The starting design was a helical minibinder of 82 residues, set against the killer suppression protein HigA from Burkholderiales. All structures here were computed, so every effect on binding is a prediction rather than a measurement.

Target sequence: MPIKLAFKNENLRKVCESPRSAKLKYGEVAGPAIHRRLADLRAADSPLKFVEWGFGKFDRTAHDRIAIPIDGGYCLVAEANNRPPPGHPGALDWGQVTRMKILSIEHANES

Starting design: HPLTPEERRVARYTRRVLREAVRRHPGASLSEIISRVMRRARRKYPKAPAALILDAIDSEVKQKALDGASPTMGAIYARAQA

Computed backbone of the complex, before any changes:
Amino acid sequence: MPIKLAFKNENLRKVCESPRSAKLKYGEVAGPAIHRRLADLRAADSPLKFVEWGFGKFDRTAHDRIAIPIDGGYCLVAEANNRPPPGHPGALDWGQVTRMKILSIEHANES
Amino acid sequence: HPLTPEERRVARYTRRVLREAVRRHPGASLSEIISRVMRRARRKYPKAPAALILDAIDSEVKQKALDGASPTMGAIYARAQA
Repeated sequence: MPIKLAFKNENLRKVCESPRSAKLKYGEVAGPAIHRRLADLRAADSPLKFVEWGFGKFDRTAHDRIAIPIDGGYCLVAEANNRPPPGHPGALDWGQVTRMKILSIEHANES
Repeated sequence: HPLTPEERRVARYTRRVLREAVRRHPGASLSEIISRVMRRARRKYPKAPAALILDAIDSEVKQKALDGASPTMGAIYARAQA
């Protein structure tokens, strides 16, 4: 089953659901890259597989988040969105996650 | 829709890597084989969609299992159906 996506706000939804909106906001490199990674996320059975395939990284400081590098110097941040979360508190079972929430698209150099 | 020339190159590479992975790891699960092939195909073709690679794997495994052309792929396919 494809991973079900939610979005923190309507501006994110518009970017993530419209290739034209993504190109307008993030440019000709990052815009299409956002959509490629989201398609790859939906093709995976779970975010665990998506990370194992090398498309993303588990966040070292937030147990329920992944970071997805985006060509053009951006990073897409998403969190597990299953209620209840699978596994134990602080020890999410990523293989059982079927829902993700997109939180932000950040410039990778802003730290 | 027919594959573009670039997509055909990705699919051919994927099938070759798949055959190598199955030969080298005949007892591996289909899931482990897919992960090995995906990582390698992604390195070679970083813009290729995962779905394209998955479709190439699925088609190759099924065809070789059903044709009897690869006993090893037949075994992997059978274990995945169990």

The binder faced HigA with its second and third helices and the loop between them. From helix 2, Ile34, Met38 and Arg39 lay against target Trp53, Ser31 hydrogen-bonded to target Lys49, and Arg42 reached target Gly54 and Phe55. In the loop, Lys47 rested against target Arg36. From helix 3, Ala50 met target Asp40, Trp53 and Phe55, while Leu54 touched target Ala43 and Trp53.

## Trial 1: M38H

M38H put histidine in place of the helix 2 methionine that lay against target Trp53. Predicted affinity was far lower than for the starting design, which remained the current lead. The variant had no reliable placement on the target. A rigid, polar ring probably could not follow the tryptophan's surface as flexible, nonpolar methionine did.

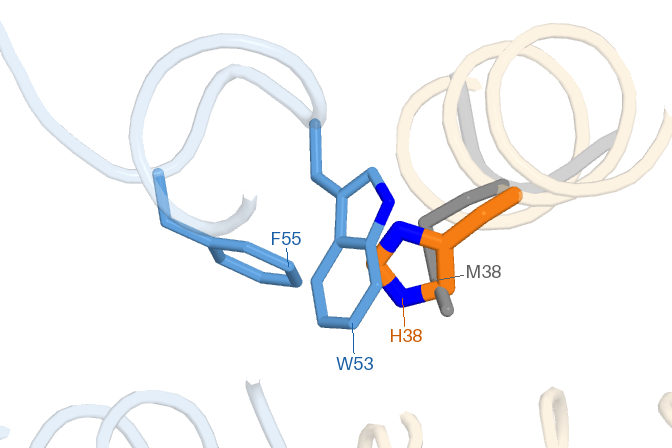
M38H overlaid on the earlier design's pose near target Trp53 and Phe55, with the old side chain gray, the new one orange and target residues blue. These views use one predicted model apiece and draw its polar contacts as dashes; the text goes by what most predictions agree on, which may be fewer bonds.

## Trial 2: S35T

S35T added a methyl group to a helix 2 serine that only grazed target Lys49, Glu52 and Trp53. The mutation was predicted to improve binding, and this variant became the current lead. Thr35 packed against target Glu52 and Trp53, suggesting that the methyl filled space serine had left open.

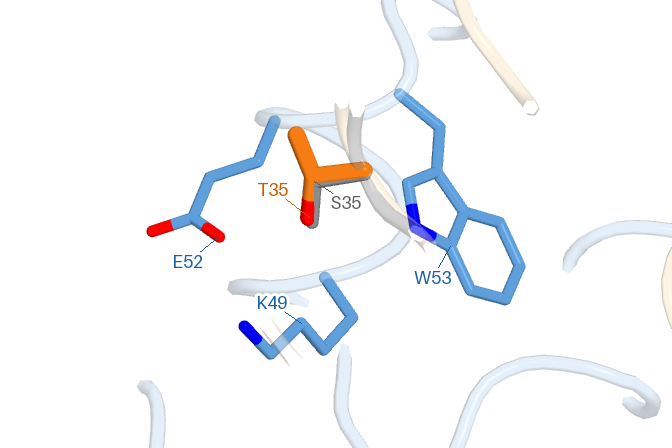
S35T beside target Lys49, Glu52 and Trp53.

## Trial 3: T35E+R42L

T35E+R42L changed two helix 2 residues. Thr35 had touched target Glu52 and Trp53, while Arg42, close to the like charge of target Arg37, had hydrogen-bonded to the target's Gly54 backbone and leaned on its Phe55. The result was a large predicted loss, and the pair was dropped. No dependable complex emerged. Repulsion between Glu35 and target Glu52, or loss of arginine's hydrogen bond, could have been responsible.

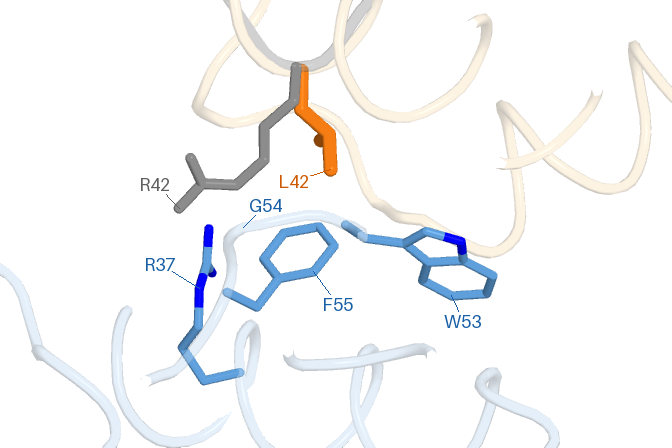
R42L overlaid on the earlier pose, with target Arg37, Trp53, Gly54 and Phe55.

## Trial 4: L54V

L54V shortened the helix 3 leucine that contacted target Trp53. This was expected to reduce affinity sharply, so leucine stayed. The binder's position became uncertain. Valine is also nonpolar, but it may have fallen short of the tryptophan, and it suits helices less well.

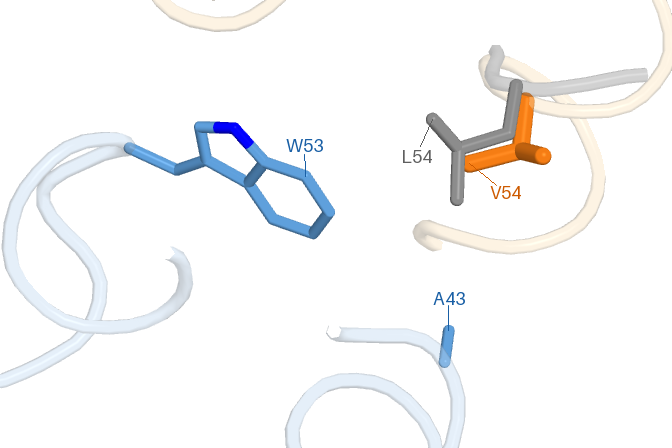
L54V overlaid on the earlier pose, with target Ala43 and Trp53.

## Trial 5: R42G+L54F

R42G+L54F removed the side chain that reached target Gly54 and Phe55, and enlarged the one on helix 3 beside target Trp53. Predicted binding was greatly reduced, and the current lead stood. The variant could not be placed convincingly. Glycine may have cost contacts and loosened helix 2, or phenylalanine may have crowded the interface; this trial could not separate the two.

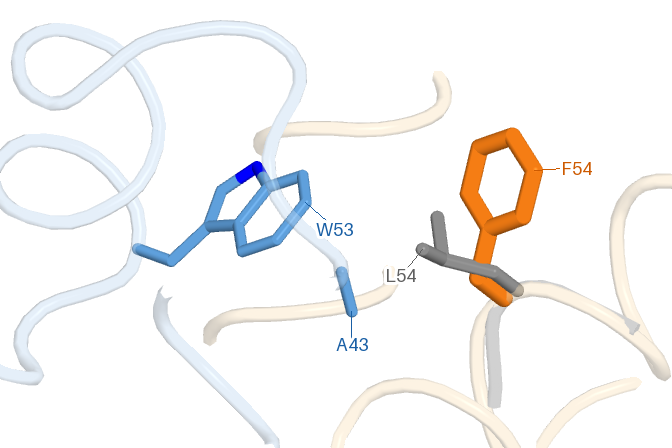
L54F overlaid on the earlier pose, with target Ala43 and Trp53.

## Trial 6: L54F

L54F alone replaced the leucine against target Trp53, leaving binder Arg42 intact. Predicted affinity fell far below that of the current lead, with no trustworthy bound arrangement. Phenylalanine was therefore enough to cause a large predicted loss. Taken with valine, this suggested that the position needed leucine's shape as well as its nonpolar character.

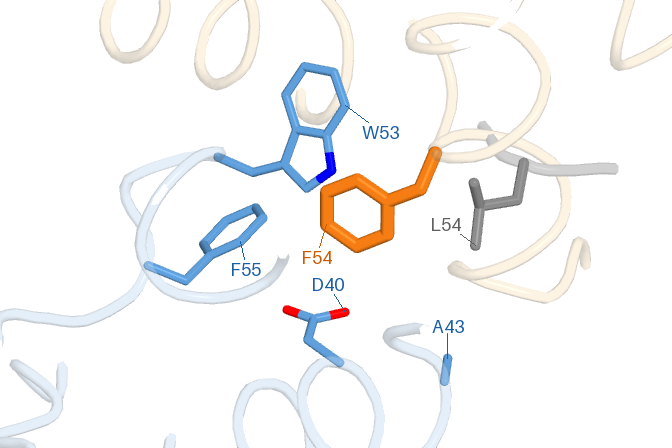
L54F among target Asp40, Ala43, Trp53 and Phe55.

## Trial 7: I34Q+A41V

I34Q+A41V altered helix 2 at Ile34, which lay against target Trp53, and Ala41, which had no consistent target contact. The pair was expected to enhance affinity, and both mutations joined S35T in the current lead.

Gln34 only brushed target Trp53, and Val41 made no lasting contact. New hydrogen bonds appeared elsewhere: a backbone bond between binder Ser31 and target Lys49, one from Thr35 to the same lysine, and one from Arg42 to the target's Trp53 backbone. The helix may have settled differently, but neither mutation could be credited alone.

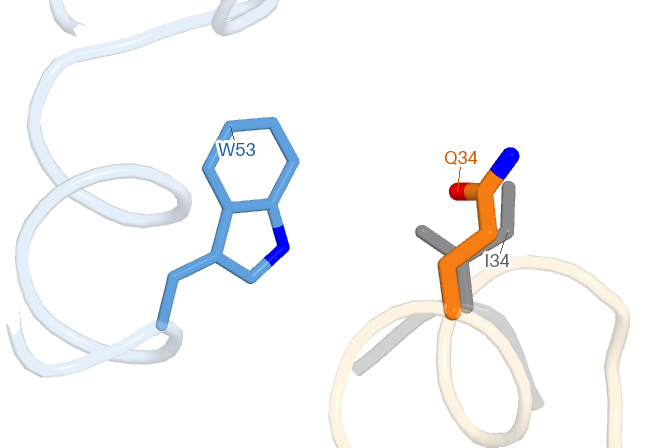
I34Q next to target Trp53.

## Trial 8: D58N+P71R

D58N+P71R changed binder Asp58 in helix 3 and Pro71 in helix 4, neither in regular contact with the target. Predicted binding was essentially unchanged, and the mutations were not kept. The new residues also stayed off the interface, which probably explained the indifference.

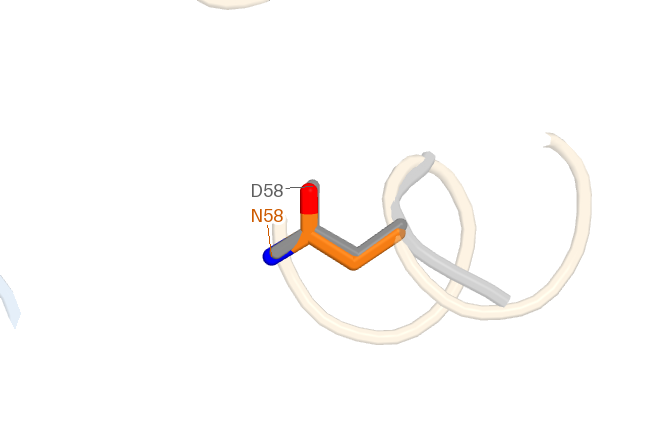
D58N, with no target residue near enough to be drawn.

## Trial 9: K47E

K47E reversed the charge of the loop lysine lying against the positively charged target Arg36. Predicted affinity was about the same, and the current lead kept lysine. Glu47 still touched target Arg36 and formed a salt bridge with it, but also sat near target Asp71. One repulsion may simply have been exchanged for another.

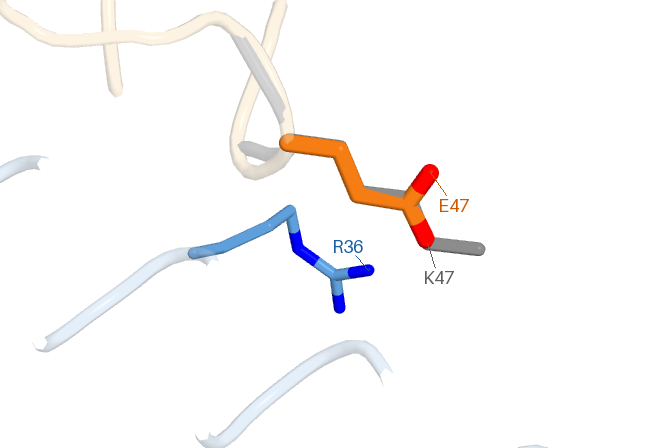
K47E beside target Arg36.

## Trial 10: R42M+A50E

R42M+A50E replaced Arg42, which hydrogen-bonded to the target backbone at Trp53 and Gly54, and Ala50, which had a backbone hydrogen bond with target Asp40 and nestled against the target's Trp53 and Phe55. The pair was predicted to impair binding severely and was discarded. No credible complex was obtained. Methionine's side chain cannot donate hydrogen bonds, and glutamate would bring negative charge beside target Asp40, so either could have contributed.

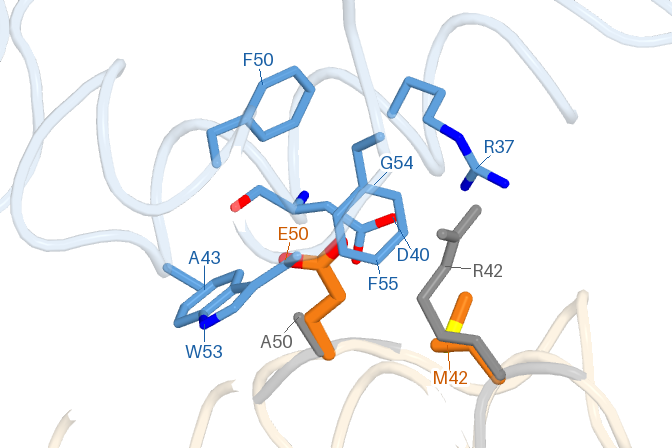
R42M+A50E overlaid on the earlier pose, with target residues including Arg37, Asp40, Trp53, Gly54 and Phe55.

## Trial 11: L54H

L54H placed a polar ring where leucine met target Trp53. A large predicted loss followed, leaving the current lead in place. As with valine and phenylalanine, the binder found no well-defined position, consistent with a site that needed a nonpolar side chain of leucine's shape.

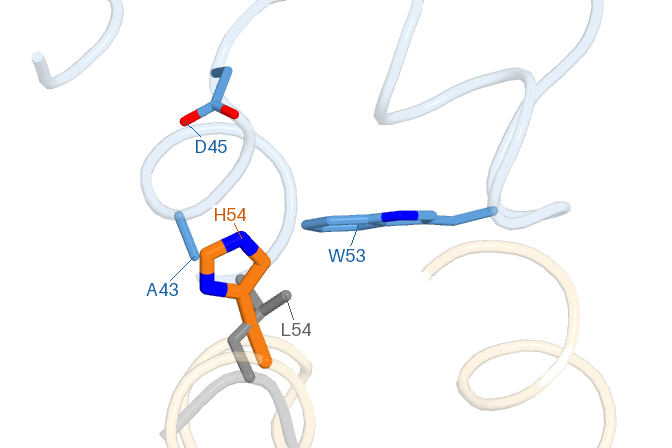
L54H near target Ala43, Asp45 and Trp53.

## Trial 12: S31E+R39S

S31E+R39S changed two hydrogen-bonding residues of helix 2. Ser31 had bonded to target Lys49, while Arg39 had bonded to the target's Glu52 backbone and lain along its Trp53. Predicted affinity was lower, and neither mutation was retained. Glu31 formed a salt bridge with target Lys49, but Ser39 scarcely reached target Glu52 and Trp53. Losing arginine's contacts plausibly outweighed the new charge pair.

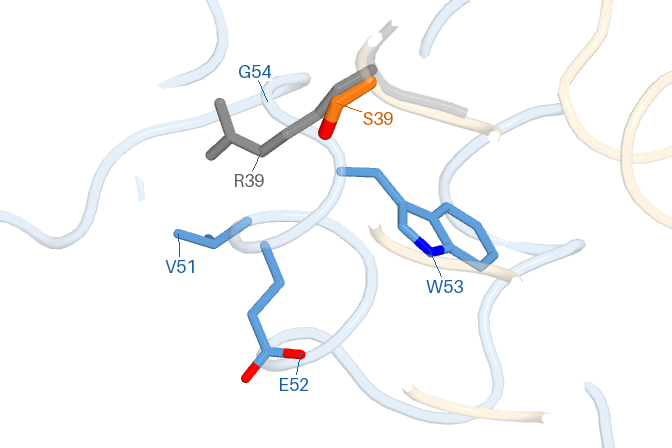
R39S with target Val51, Glu52, Trp53 and Gly54.

## Trial 13: S31W+A51I

S31W+A51I enlarged Ser31, the partner of target Lys49, and Ala51 in helix 3, which lightly touched target Ala43. Predicted binding was much reduced relative to the current lead, and the bound arrangement was unresolved. Either bulky side chain might have held the binder away from the target.

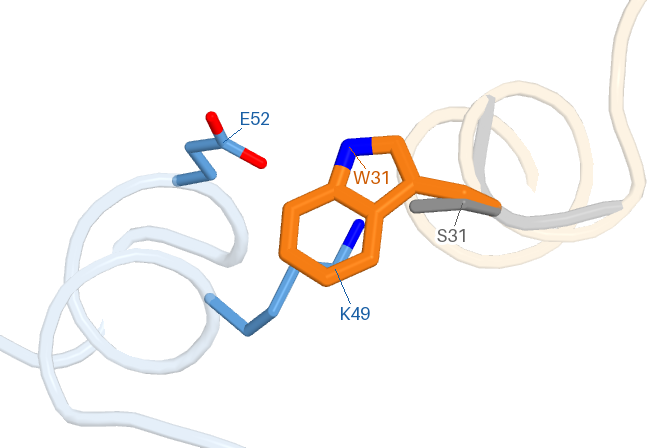
S31W overlaid on the earlier pose, with target Lys49 and Glu52.

## Trial 14: K47R+A50L

K47R+A50L kept a positive charge beside target Arg36 and enlarged the alanine tucked against target Asp40, Trp53 and Phe55. The combination was expected to reduce affinity and was set aside.

Arg47 gained a salt bridge with target Asp71, and Leu50 added contacts with target Ala43 and Ala44. Binder Thr35 gained a hydrogen bond to target Trp53 but lost its hold on target Lys49 and Glu52, and binder Ser31 lost its backbone bond with that lysine. Extra contacts at one end of the interface may have unseated the other.

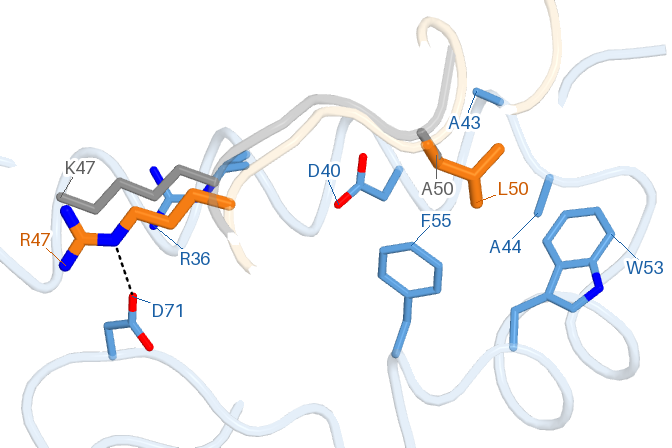
K47R+A50L with target Arg36, Asp40, Ala43, Ala44, Trp53, Phe55 and Asp71.

## Trial 15: T35V

T35V swapped a hydroxyl for a methyl on the threonine that hydrogen-bonded to target Lys49 and touched target Glu52 and Trp53. Predicted affinity held roughly level, and threonine stayed. Val35 preserved the packing without the hydrogen bond, suggesting that the small, branched shape mattered more than the hydroxyl.

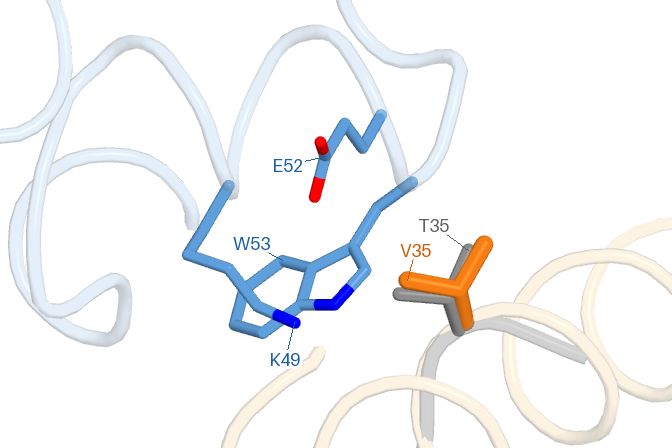
T35V beside target Lys49, Glu52 and Trp53.

## Trial 16: R39L+P49Y

R39L+P49Y replaced the arginine that engaged target Glu52 and Trp53, along with a loop proline that skimmed target Asp40. The pair was predicted to impair binding greatly and was not adopted. Its placement on the target was unreliable. Leucine could not supply arginine's hydrogen bond, and losing proline may have disturbed the entry into helix 3.

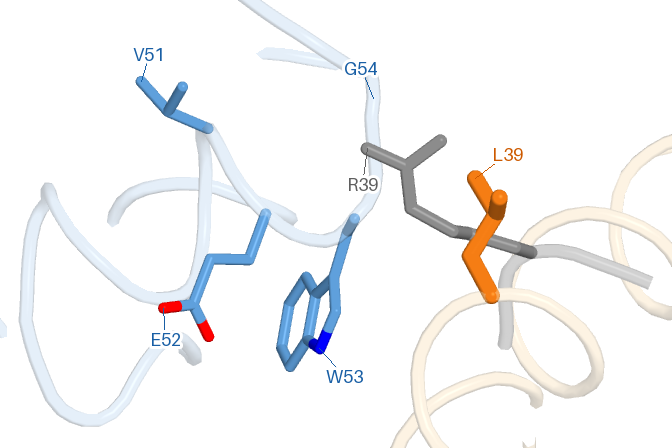
R39L with target Val51, Glu52, Trp53 and Gly54.

## Trial 17: K47Q+A50N

K47Q+A50N introduced neutral amides at Lys47, beside target Arg36, and Ala50, against target Asp40, Trp53 and Phe55. Predicted affinity was far below that of the current lead, and no convincing complex formed. Because position 47 had tolerated glutamate, the larger, polar residue at 50 was the likelier cause, though it was not tested alone.

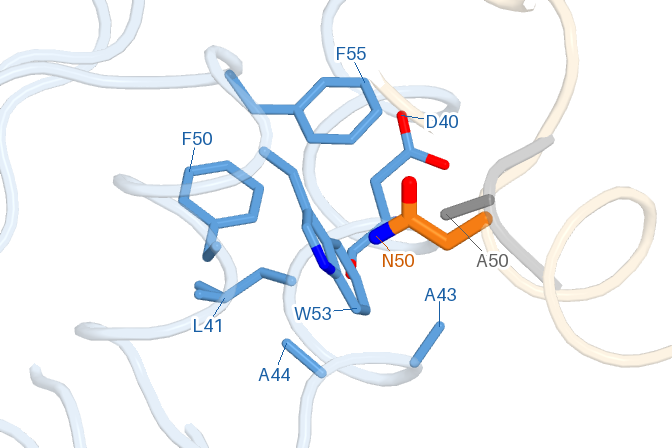
A50N overlaid on the earlier pose, with target residues including Asp40, Ala43, Trp53 and Phe55.

## The best design and what the target favored

The best design carried S35T+I34Q+A41V. Its predicted binding was far better than that of the starting design, and its interface was modeled with confidence.

Final design: HPLTPEERRVARYTRRVLREAVRRHPGASLSEIQTRVMRRVRRKYPKAPAALILDAIDSEVKQKALDGASPTMGAIYARAQA

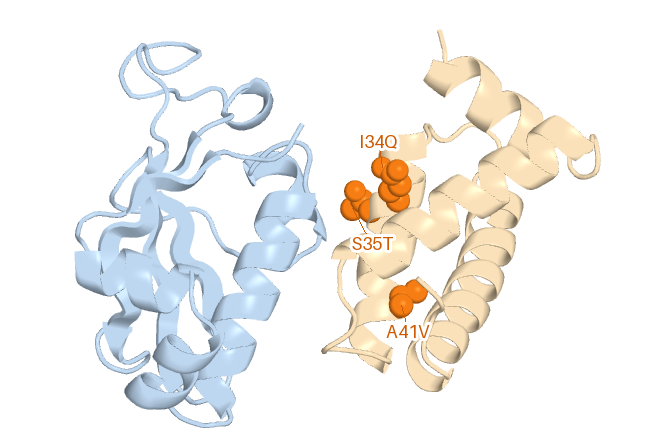
The whole final complex, with the target pale blue, the binder pale orange and side chains that differ from the start as orange spheres.

The predictions favored a binder fitted closely around target Trp53 and Phe55. That meant flexible, nonpolar methionine at binder position 38, leucine at 54, and a small branched residue, threonine or valine, at 35. Alanine appeared best at 50, although its replacements always came with another mutation.

Around this core, the favored design hydrogen-bonded to target Lys49 through Ser31, and to the target backbone from Glu52 to Gly54 through Arg39 and Arg42, whose long side chains also covered the aromatic patch. Evidence for these three binder positions likewise came from paired mutations. Binder Gln34 and Val41 were favored together, while position 47 accepted either charge.

The predictions argued against histidine at binder position 38 and against smaller, larger or polar substitutes for Leu54. Less directly, they disfavored enlarging Ala50 or giving up either arginine. A new salt bridge or extra packing brought no predicted gain when it came with a nearby like charge or the loss of existing hydrogen bonds.